# Side-chain requirements of a minibinder against a DUF370 protein

The starting design was an 80-residue minibinder that sat with its first strand paired to a strand of the target, a DUF370 domain-containing protein from Bacillaceae, and its fourth helix across an adjoining hydrophobic surface. All structures and effects described here are predictions, and none rests on a binding measurement.

Target sequence: MYLHIGEDTLVRTSEIIAILDKESTGFSDVLEEFLARRNQEIVNLSKKEYKSIVITKDQIYYSPLAAGTLKKRSQKLTVQEFPL

Starting binder sequence: PSAAERAALREILGFARRVGDREAERRAREARRKHASPRARRQRVKVIILLPRLGFVTIREPAIASIAILFIDLKLREMQ

Along the paired strands, binder Lys46, Ile48 and Leu50 made backbone hydrogen bonds with target Asp21, Ile19 and Ile17, respectively. From the fourth helix, Ile69, Ile72 and Leu76 covered a patch that included target Ile17, Leu31, Phe34 and Ile55. Binder His35, Val45 and Ala65 were among the residues surrounding target Phe27, while Phe56, on the binder's second strand, rested against target Lys71 and Ser74.

Each variant was made from the best design up to that point, called the reference, and compared with it.

## 1. S66L and I72F

With S66L and I72F, both in the fourth helix, predicted binding was greatly reduced. Binder Ser66 had touched target Phe27 and hydrogen-bonded to Ser28, while binder Ile72 had fitted against target Ile17, Ala18, Phe34 and Ile55. The variant could not be placed reliably, so crowding by the larger side chains is only a possible explanation.

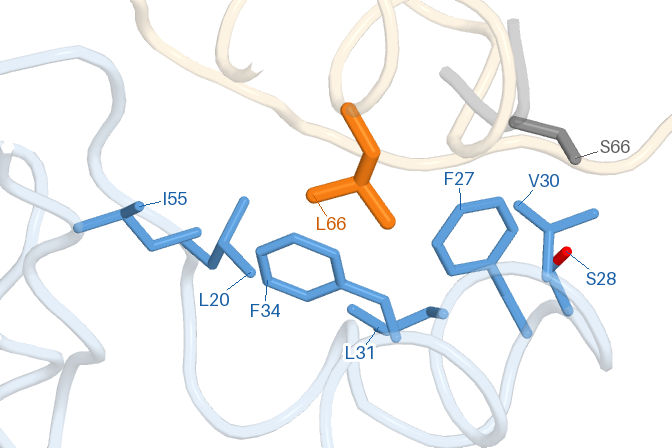
S66L overlaid on the earlier pose, with the old side chain gray, the new one orange, and target residues including Phe27, Ser28 and Val30 blue. Only one of the repeated predictions is pictured each time, with dashes for its possible hydrogen bonds; the description keeps to bonds found in a majority of the models.

## 2. R27Y and L76Y

R27Y and L76Y left predicted binding essentially unchanged. In the second helix, Tyr27 gave up the arginine's salt bridge to target Glu33. In the fourth, Tyr76 kept most of the leucine's partners, lost target Lys57, and added others, including a hydrogen bond to target Glu41. Gains and losses may have cancelled, and the starting design remained the reference.

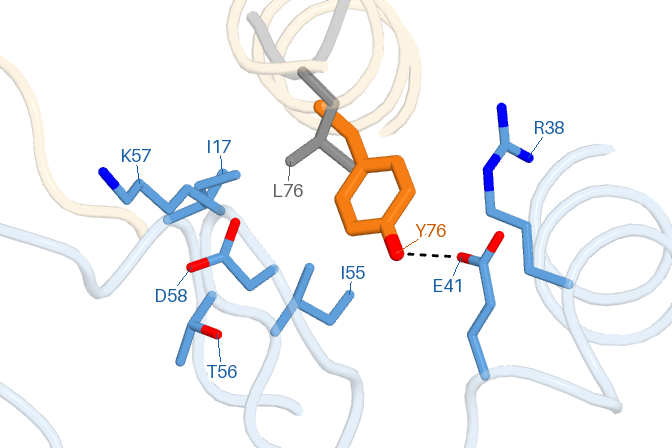
L76Y among target Ile17, Arg38, Glu41 and Ile55.

## 3. R44K and K46T

The pair R44K and K46T made no appreciable difference to the modelled interface and was not kept. Either basic residue at loop position 44 only grazed target Glu23 and Ser24. Binder Thr46 preserved the lysine's contacts with target Asp21 and Ser24, plausibly because strand pairing uses main-chain atoms and threonine suits a strand.

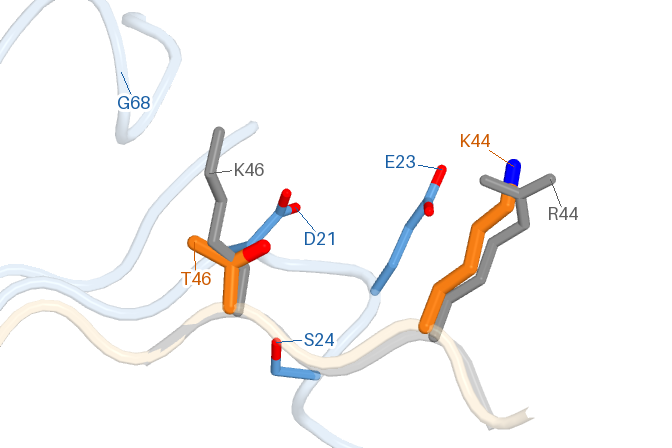
K46T and R44K beside target Asp21, Glu23 and Ser24.

## 4. H35Y and L50N

With H35Y and L50N, predicted binding improved, and this variant became the reference. In the second helix, Tyr35 lay against target Phe27 as histidine had, but also hydrogen-bonded to its backbone. Binder Asn50 kept the strand pairing with target Ile17, packed against it, and added a hydrogen bond to the backbone of target Ile16.

Both side chains thus appear to satisfy exposed main-chain groups, although their contributions cannot be separated. The gain came despite the loss of salt bridges from binder Arg27 and Lys34.

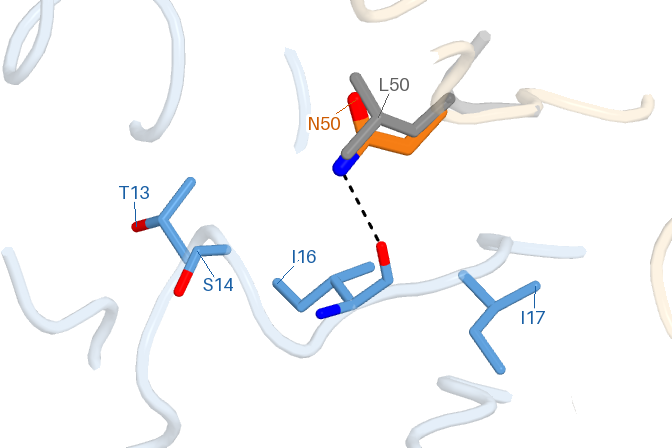
L50N next to target Thr13, Ser14, Ile16 and Ile17.

## 5. V45S and I48L

Introducing V45S and I48L reduced predicted binding. In the binder's loop, Ser45 still touched target Phe27. On the first strand, Leu48 retained target Ile19 and Lys71 but lost Ala67, and the backbone bond from binder Lys46 to target Asp21 disappeared. The β-branched isoleucine may support this strand better, though the serine could also be responsible.

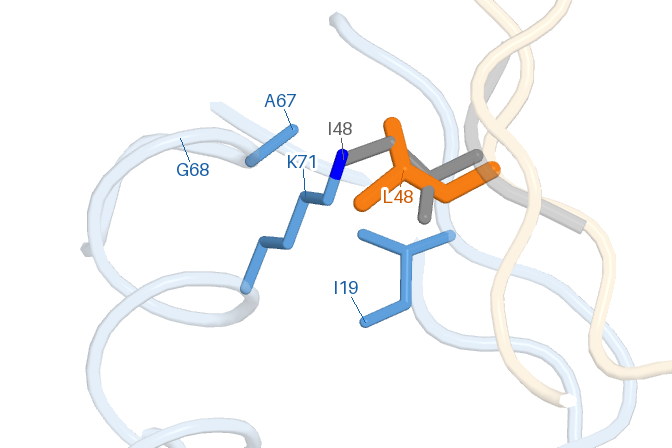
I48L with target Ile19, Ala67, Gly68 and Lys71.

## 6. Y35F and P62N

The variant carrying Y35F and P62N was expected to be a weaker binder. Lacking the hydroxyl, binder Phe35 lost both the hydrogen bond and the packing with target Phe27. Asn62, in the fourth helix, made fuller contact with that residue than proline had. This suggests that the hydroxyl holds the tyrosine ring in place, although removing proline may have had its own cost.

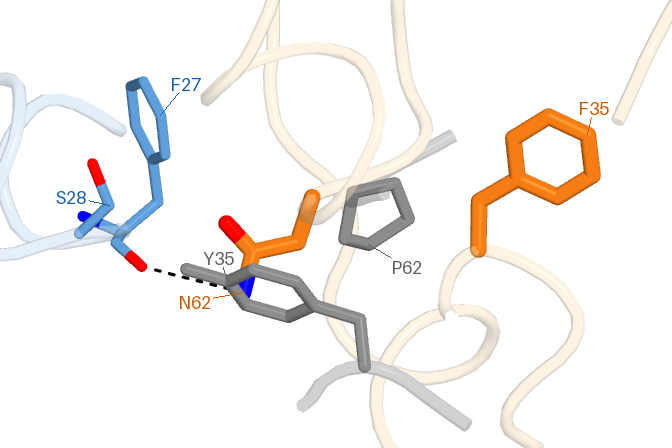
P62N and Y35F near target Phe27 and Ser28.

## 7. F56L and I72T

After F56L and I72T, predicted binding was about the same, and the reference stood. Binder Leu56 kept target Lys71 but lost Ile16 and Ser74. Binder Thr72 lost target Ala18 while still reaching Ile17, Phe34 and Ile55. Both sites seemed to accept a smaller residue, perhaps helped by the return of the salt bridges from binder Arg27 and Lys34.

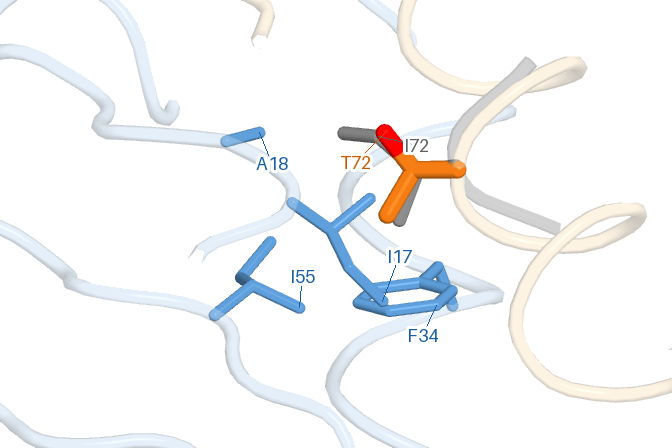
I72T facing target Ile17, Ala18, Phe34 and Ile55.

## 8. K34L and I69R

With K34L and I69R, the modelled interface deteriorated. Position 34 in the second helix had no persistent target contact before or after. Binder Ile69 had lain against target Leu31, whereas Arg69 only brushed target Phe27, and binder Tyr35 and Val45 lost their packing on that ring. A charge facing a hydrophobic patch is the likelier cause.

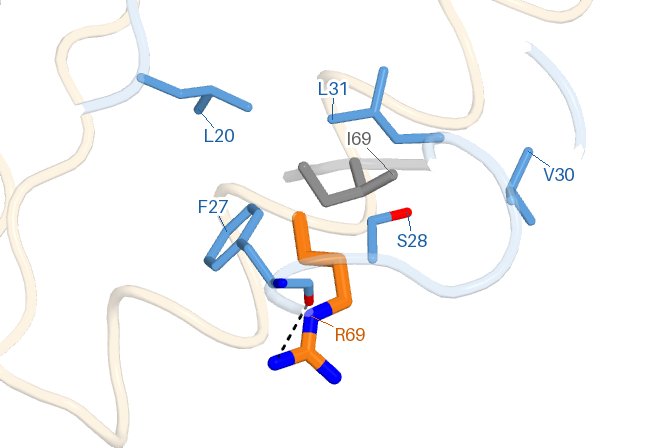
I69R with target Leu20, Phe27, Val30 and Leu31.

## 9. Y35M and I69W

Y35M together with I69W reduced predicted binding. Binder Trp69 reached beyond target Leu31 to Leu20, Val30, Phe34 and Ile55. However, Met35 kept neither of the tyrosine's interactions with target Phe27, and binder Ala65 also lost touch with it. Broader hydrophobic coverage apparently did not make up for the losses around that ring.

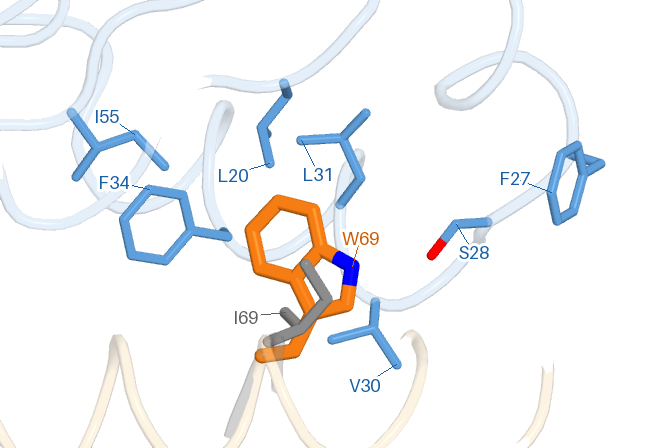
I69W among target Leu20, Val30, Leu31, Phe34 and Ile55.

## 10. Y35T and I48M

Combining Y35T and I48M gave what was expected to be a weaker binder. Thr35 made no lasting target contact, probably because its hydroxyl sits on too short a side chain to reach target Phe27. Binder Met48 kept the strand pairing but, like leucine, missed target Ala67. Binder Phe56 also came away from target Lys71 and Ser74.

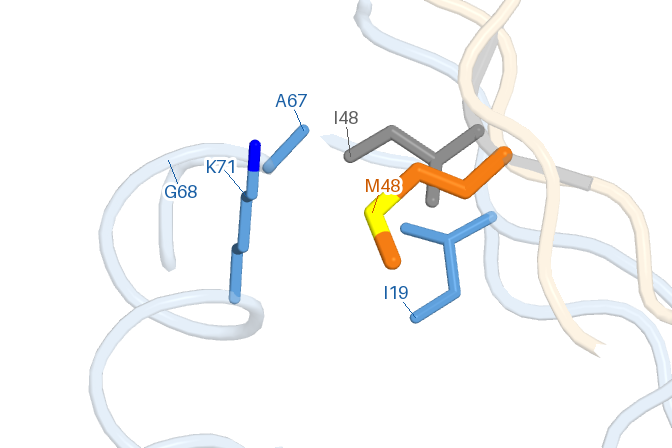
I48M beside target Ile19, Ala67 and Lys71.

## 11. I49N and P62T

With I49N and P62T, the modelled interface deteriorated sharply, and no dependable pose emerged. Binder Ile49 had only skimmed target Ile17 and Ala18, as binder Pro62 had target Phe27, so direct contacts do not explain the result. One possibility is that these residues support the binder's own fold; asparagine is generally a poorer strand former than isoleucine.

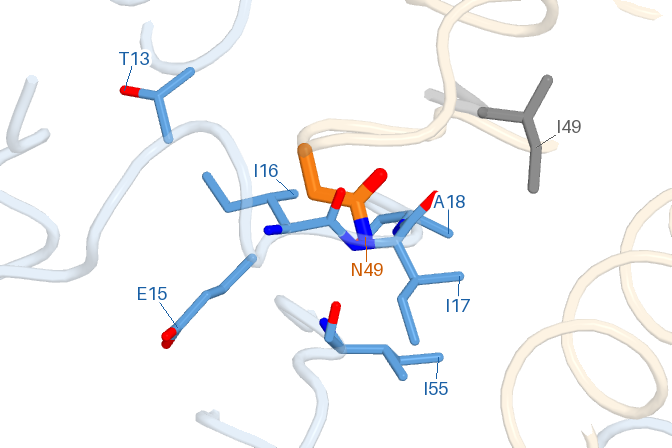
I49N overlaid on the earlier pose, near target Ile16, Ile17 and Ala18.

## 12. F56M and D73N

F56M and D73N left predicted binding effectively unchanged and were not carried forward. Flexible Met56 kept the phenylalanine's contacts with target Ile16, Lys71 and Ser74 and added Ile19. In the fourth helix, neutral Asn73 lost the aspartate's salt bridge to target Arg37. Either that bridge contributed little or the methionine compensated for it.

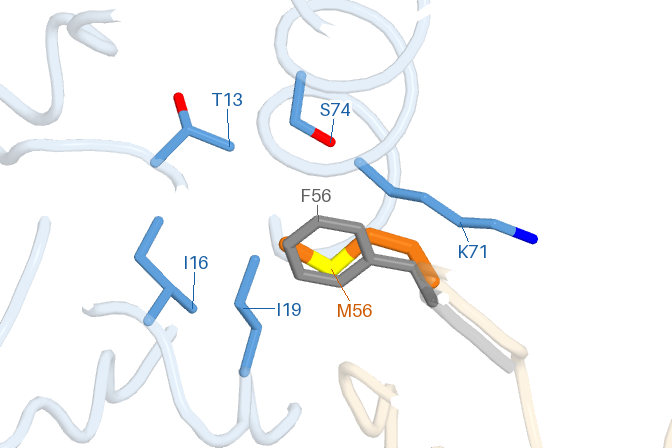
F56M against target Ile16, Ile19, Lys71 and Ser74.

## 13. I69Y and D73G

For I69Y with D73G, predicted binding was reduced. Binder Tyr69 added target Leu20 and Val30 to the Leu31 contact, but binder Tyr35, Val45 and Ala65 all stopped packing against target Phe27. As with tryptophan, a bulky ring here may have disturbed the neighbouring cluster. Gly73 removed the bridge to target Arg37 and could also have loosened the helix.

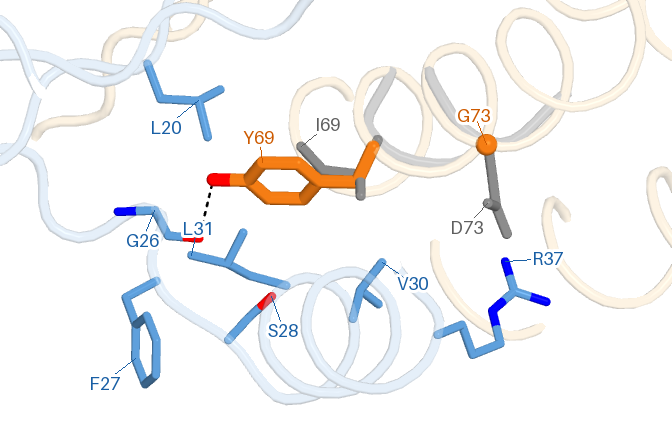
I69Y and D73G with target Leu20, Phe27, Val30, Leu31 and Arg37.

## 14. V47I and N50L

When V47I and N50L were placed in the first strand, the modelled interface deteriorated. Binder Ile47 kept target Leu20 and gained Phe27. The return to Leu50 preserved the backbone pairing with target Ile17 but gave up the packing there and the hydrogen bond to target Ile16. Since binder Tyr35 was still present, this supports a contribution from Asn50 itself, provided Ile47 was harmless.

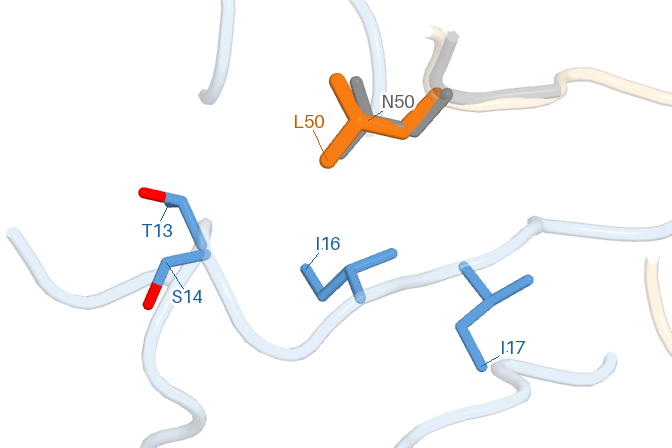
N50L alongside target Thr13, Ile16 and Ile17.

## 15. K46Q and F56H

K46Q and F56H were expected to make a weaker binder. Gln46 retained the hydrogen bonds to target Asp21 and Ser24, but no longer packed against the aspartate or offered it a positive charge. The smaller, more polar His56 lost target Ile16 and Lys71 and scarcely reached Ser74. Elsewhere, binder Arg27 regained its salt bridge but approached the like charge of target Arg37, so several changes may have contributed.

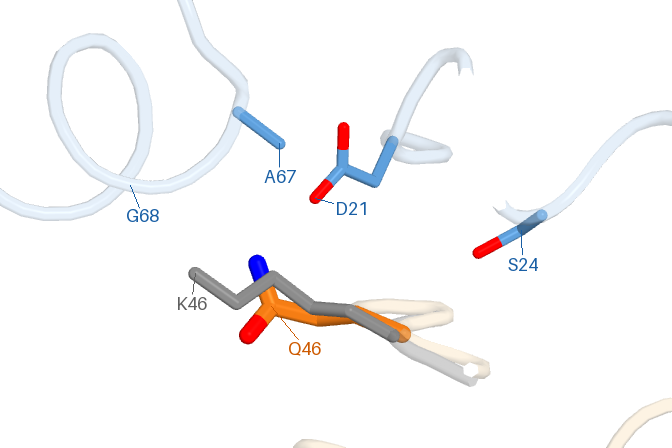
K46Q near target Asp21, Ser24, Ala67 and Gly68.

## 16. F56N and D73F

The mutations F56N and D73F reduced predicted binding. Binder Asn56 lost target Ile16 and made only glancing contact with Lys71 and Ser74. Phe73 traded the salt bridge to target Arg37 for packing against target Val30 and Phe34. Alongside the leucine, methionine and histidine variants, this suggests that position 56 needs a nonpolar surface to lay against the aliphatic stem of target Lys71.

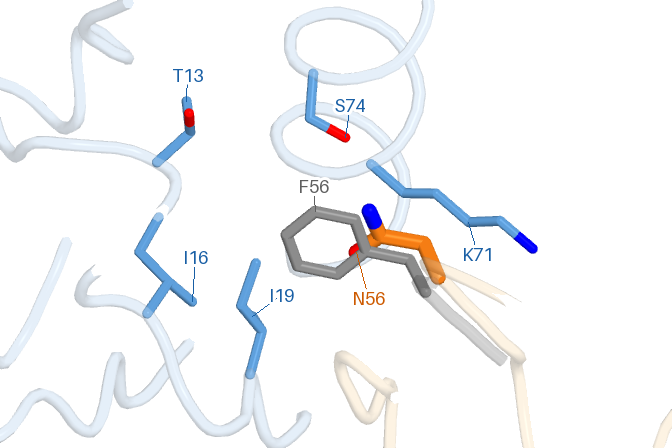
F56N with target Ile16, Ile19, Lys71 and Ser74.

## 17. I49V and F71Y

With I49V and F71Y, the modelled interface improved, and both mutations joined the reference. Binder Val49, still hydrophobic and β-branched, touched target Ile17 and Ala18 as lightly as isoleucine had. In the fourth helix, Tyr71 made less contact with target Ile17 than phenylalanine did. These contacts do not account for the gain, which might lie in the binder's internal packing.

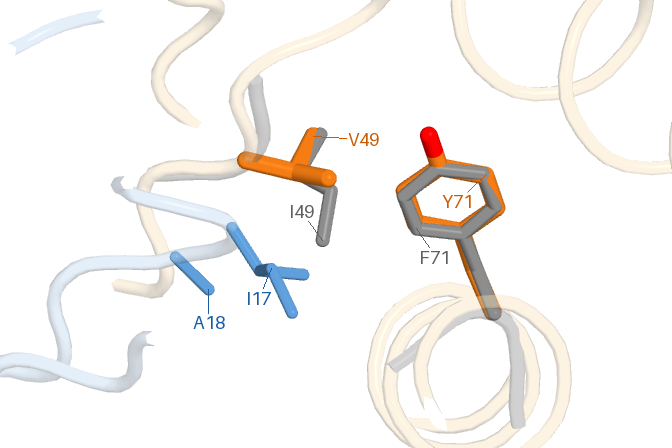
I49V and F71Y beside target Ile17 and Ala18.

## 18. Y35L and M79W

Adding Y35L and M79W to the new reference reduced predicted binding. At the end of the fourth helix, Trp79 kept the methionine's contacts with target Ile17 and Lys57 and added Glu15. Binder Leu35, whose side chain cannot hydrogen-bond, lost its hold on target Phe27. That loss seems the likelier cause, as it accompanied every replacement of the tyrosine.

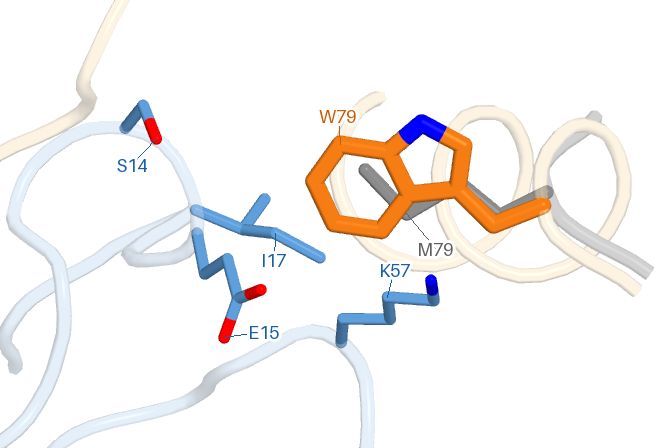
M79W next to target Glu15, Ile17 and Lys57.

## 19. I48Q and A65L

The variant with I48Q and A65L was expected to be a much weaker binder. Gln48 kept the strand pairing and gained a hydrogen bond to target Lys71, but lost target Ala67. In the fourth helix, Leu65 met target Ser28 instead of Phe27. Binder Tyr35 and Asn50 also lost their hydrogen bonds to the backbone of target Phe27 and Thr13, respectively, suggesting a shift that spread beyond the mutated sites.

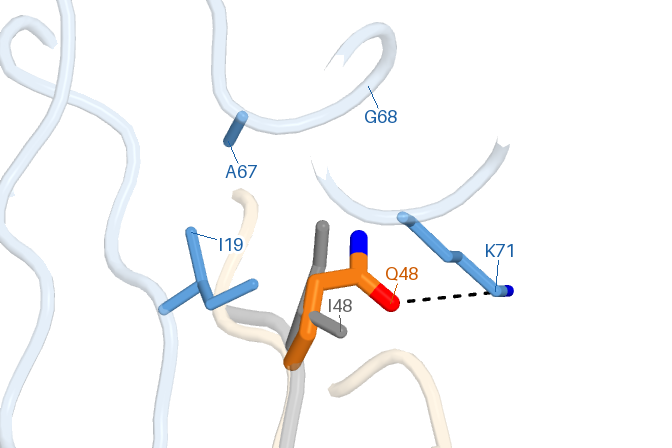
I48Q among target Ile19, Ala67, Gly68 and Lys71.

## The final design and what the target wants

The best design was variant 17, carrying H35Y, I49V, L50N and F71Y. Its predicted binding was greatly improved over the start, and its interface was modelled with confidence.

Final binder sequence: PSAAERAALREILGFARRVGDREAERRAREARRKYASPRARRQRVKVIVNLPRLGFVTIREPAIASIAILYIDLKLREMQ

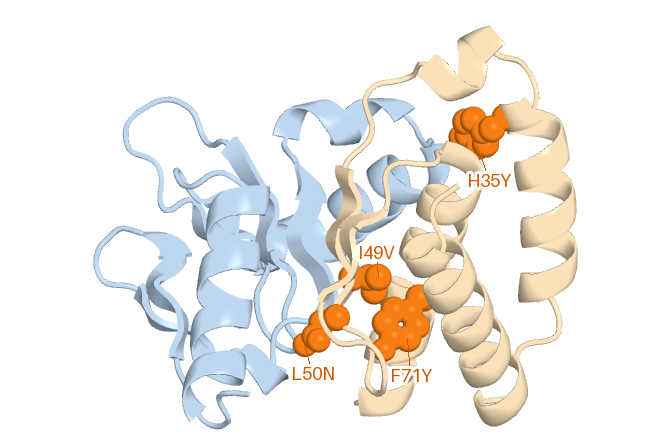
The whole final complex, with the target pale blue, the binder pale orange, and the side chains changed by H35Y, I49V, L50N and F71Y as orange spheres.

The predictions favored a binder strand paired with target Ile17, Ile19 and Asp21, supported by side chains that hydrogen-bond to the target's backbone: Tyr35 to target Phe27, and Asn50 to target Thr13 and Ile16. Within that strand they favored isoleucine at 48, the only residue tried there that reached target Ala67, and a hydrophobic, β-branched residue at 49, best as valine together with Tyr71.

They also favored well-fitted nonpolar side chains on the binder: Phe56, with leucine or methionine tolerated, a small Ala65 beside target Phe27, and Ile69, Ile72 and Leu76 over the hydrophobic patch. There appeared to be room for threonine at 46 or 72 and tyrosine at 76, and salt bridges tracked the outcomes poorly.

Because mutations came in pairs, each single-position preference is an inference. With that limit, the predictions argued against replacing Tyr35, putting polar residues at 48, 49 or 56, introducing charge or large rings at 69, and changing Pro62 or enlarging positions 65 and 66. Extra contacts repeatedly failed to improve predicted binding when the grip on target Phe27 was loosened.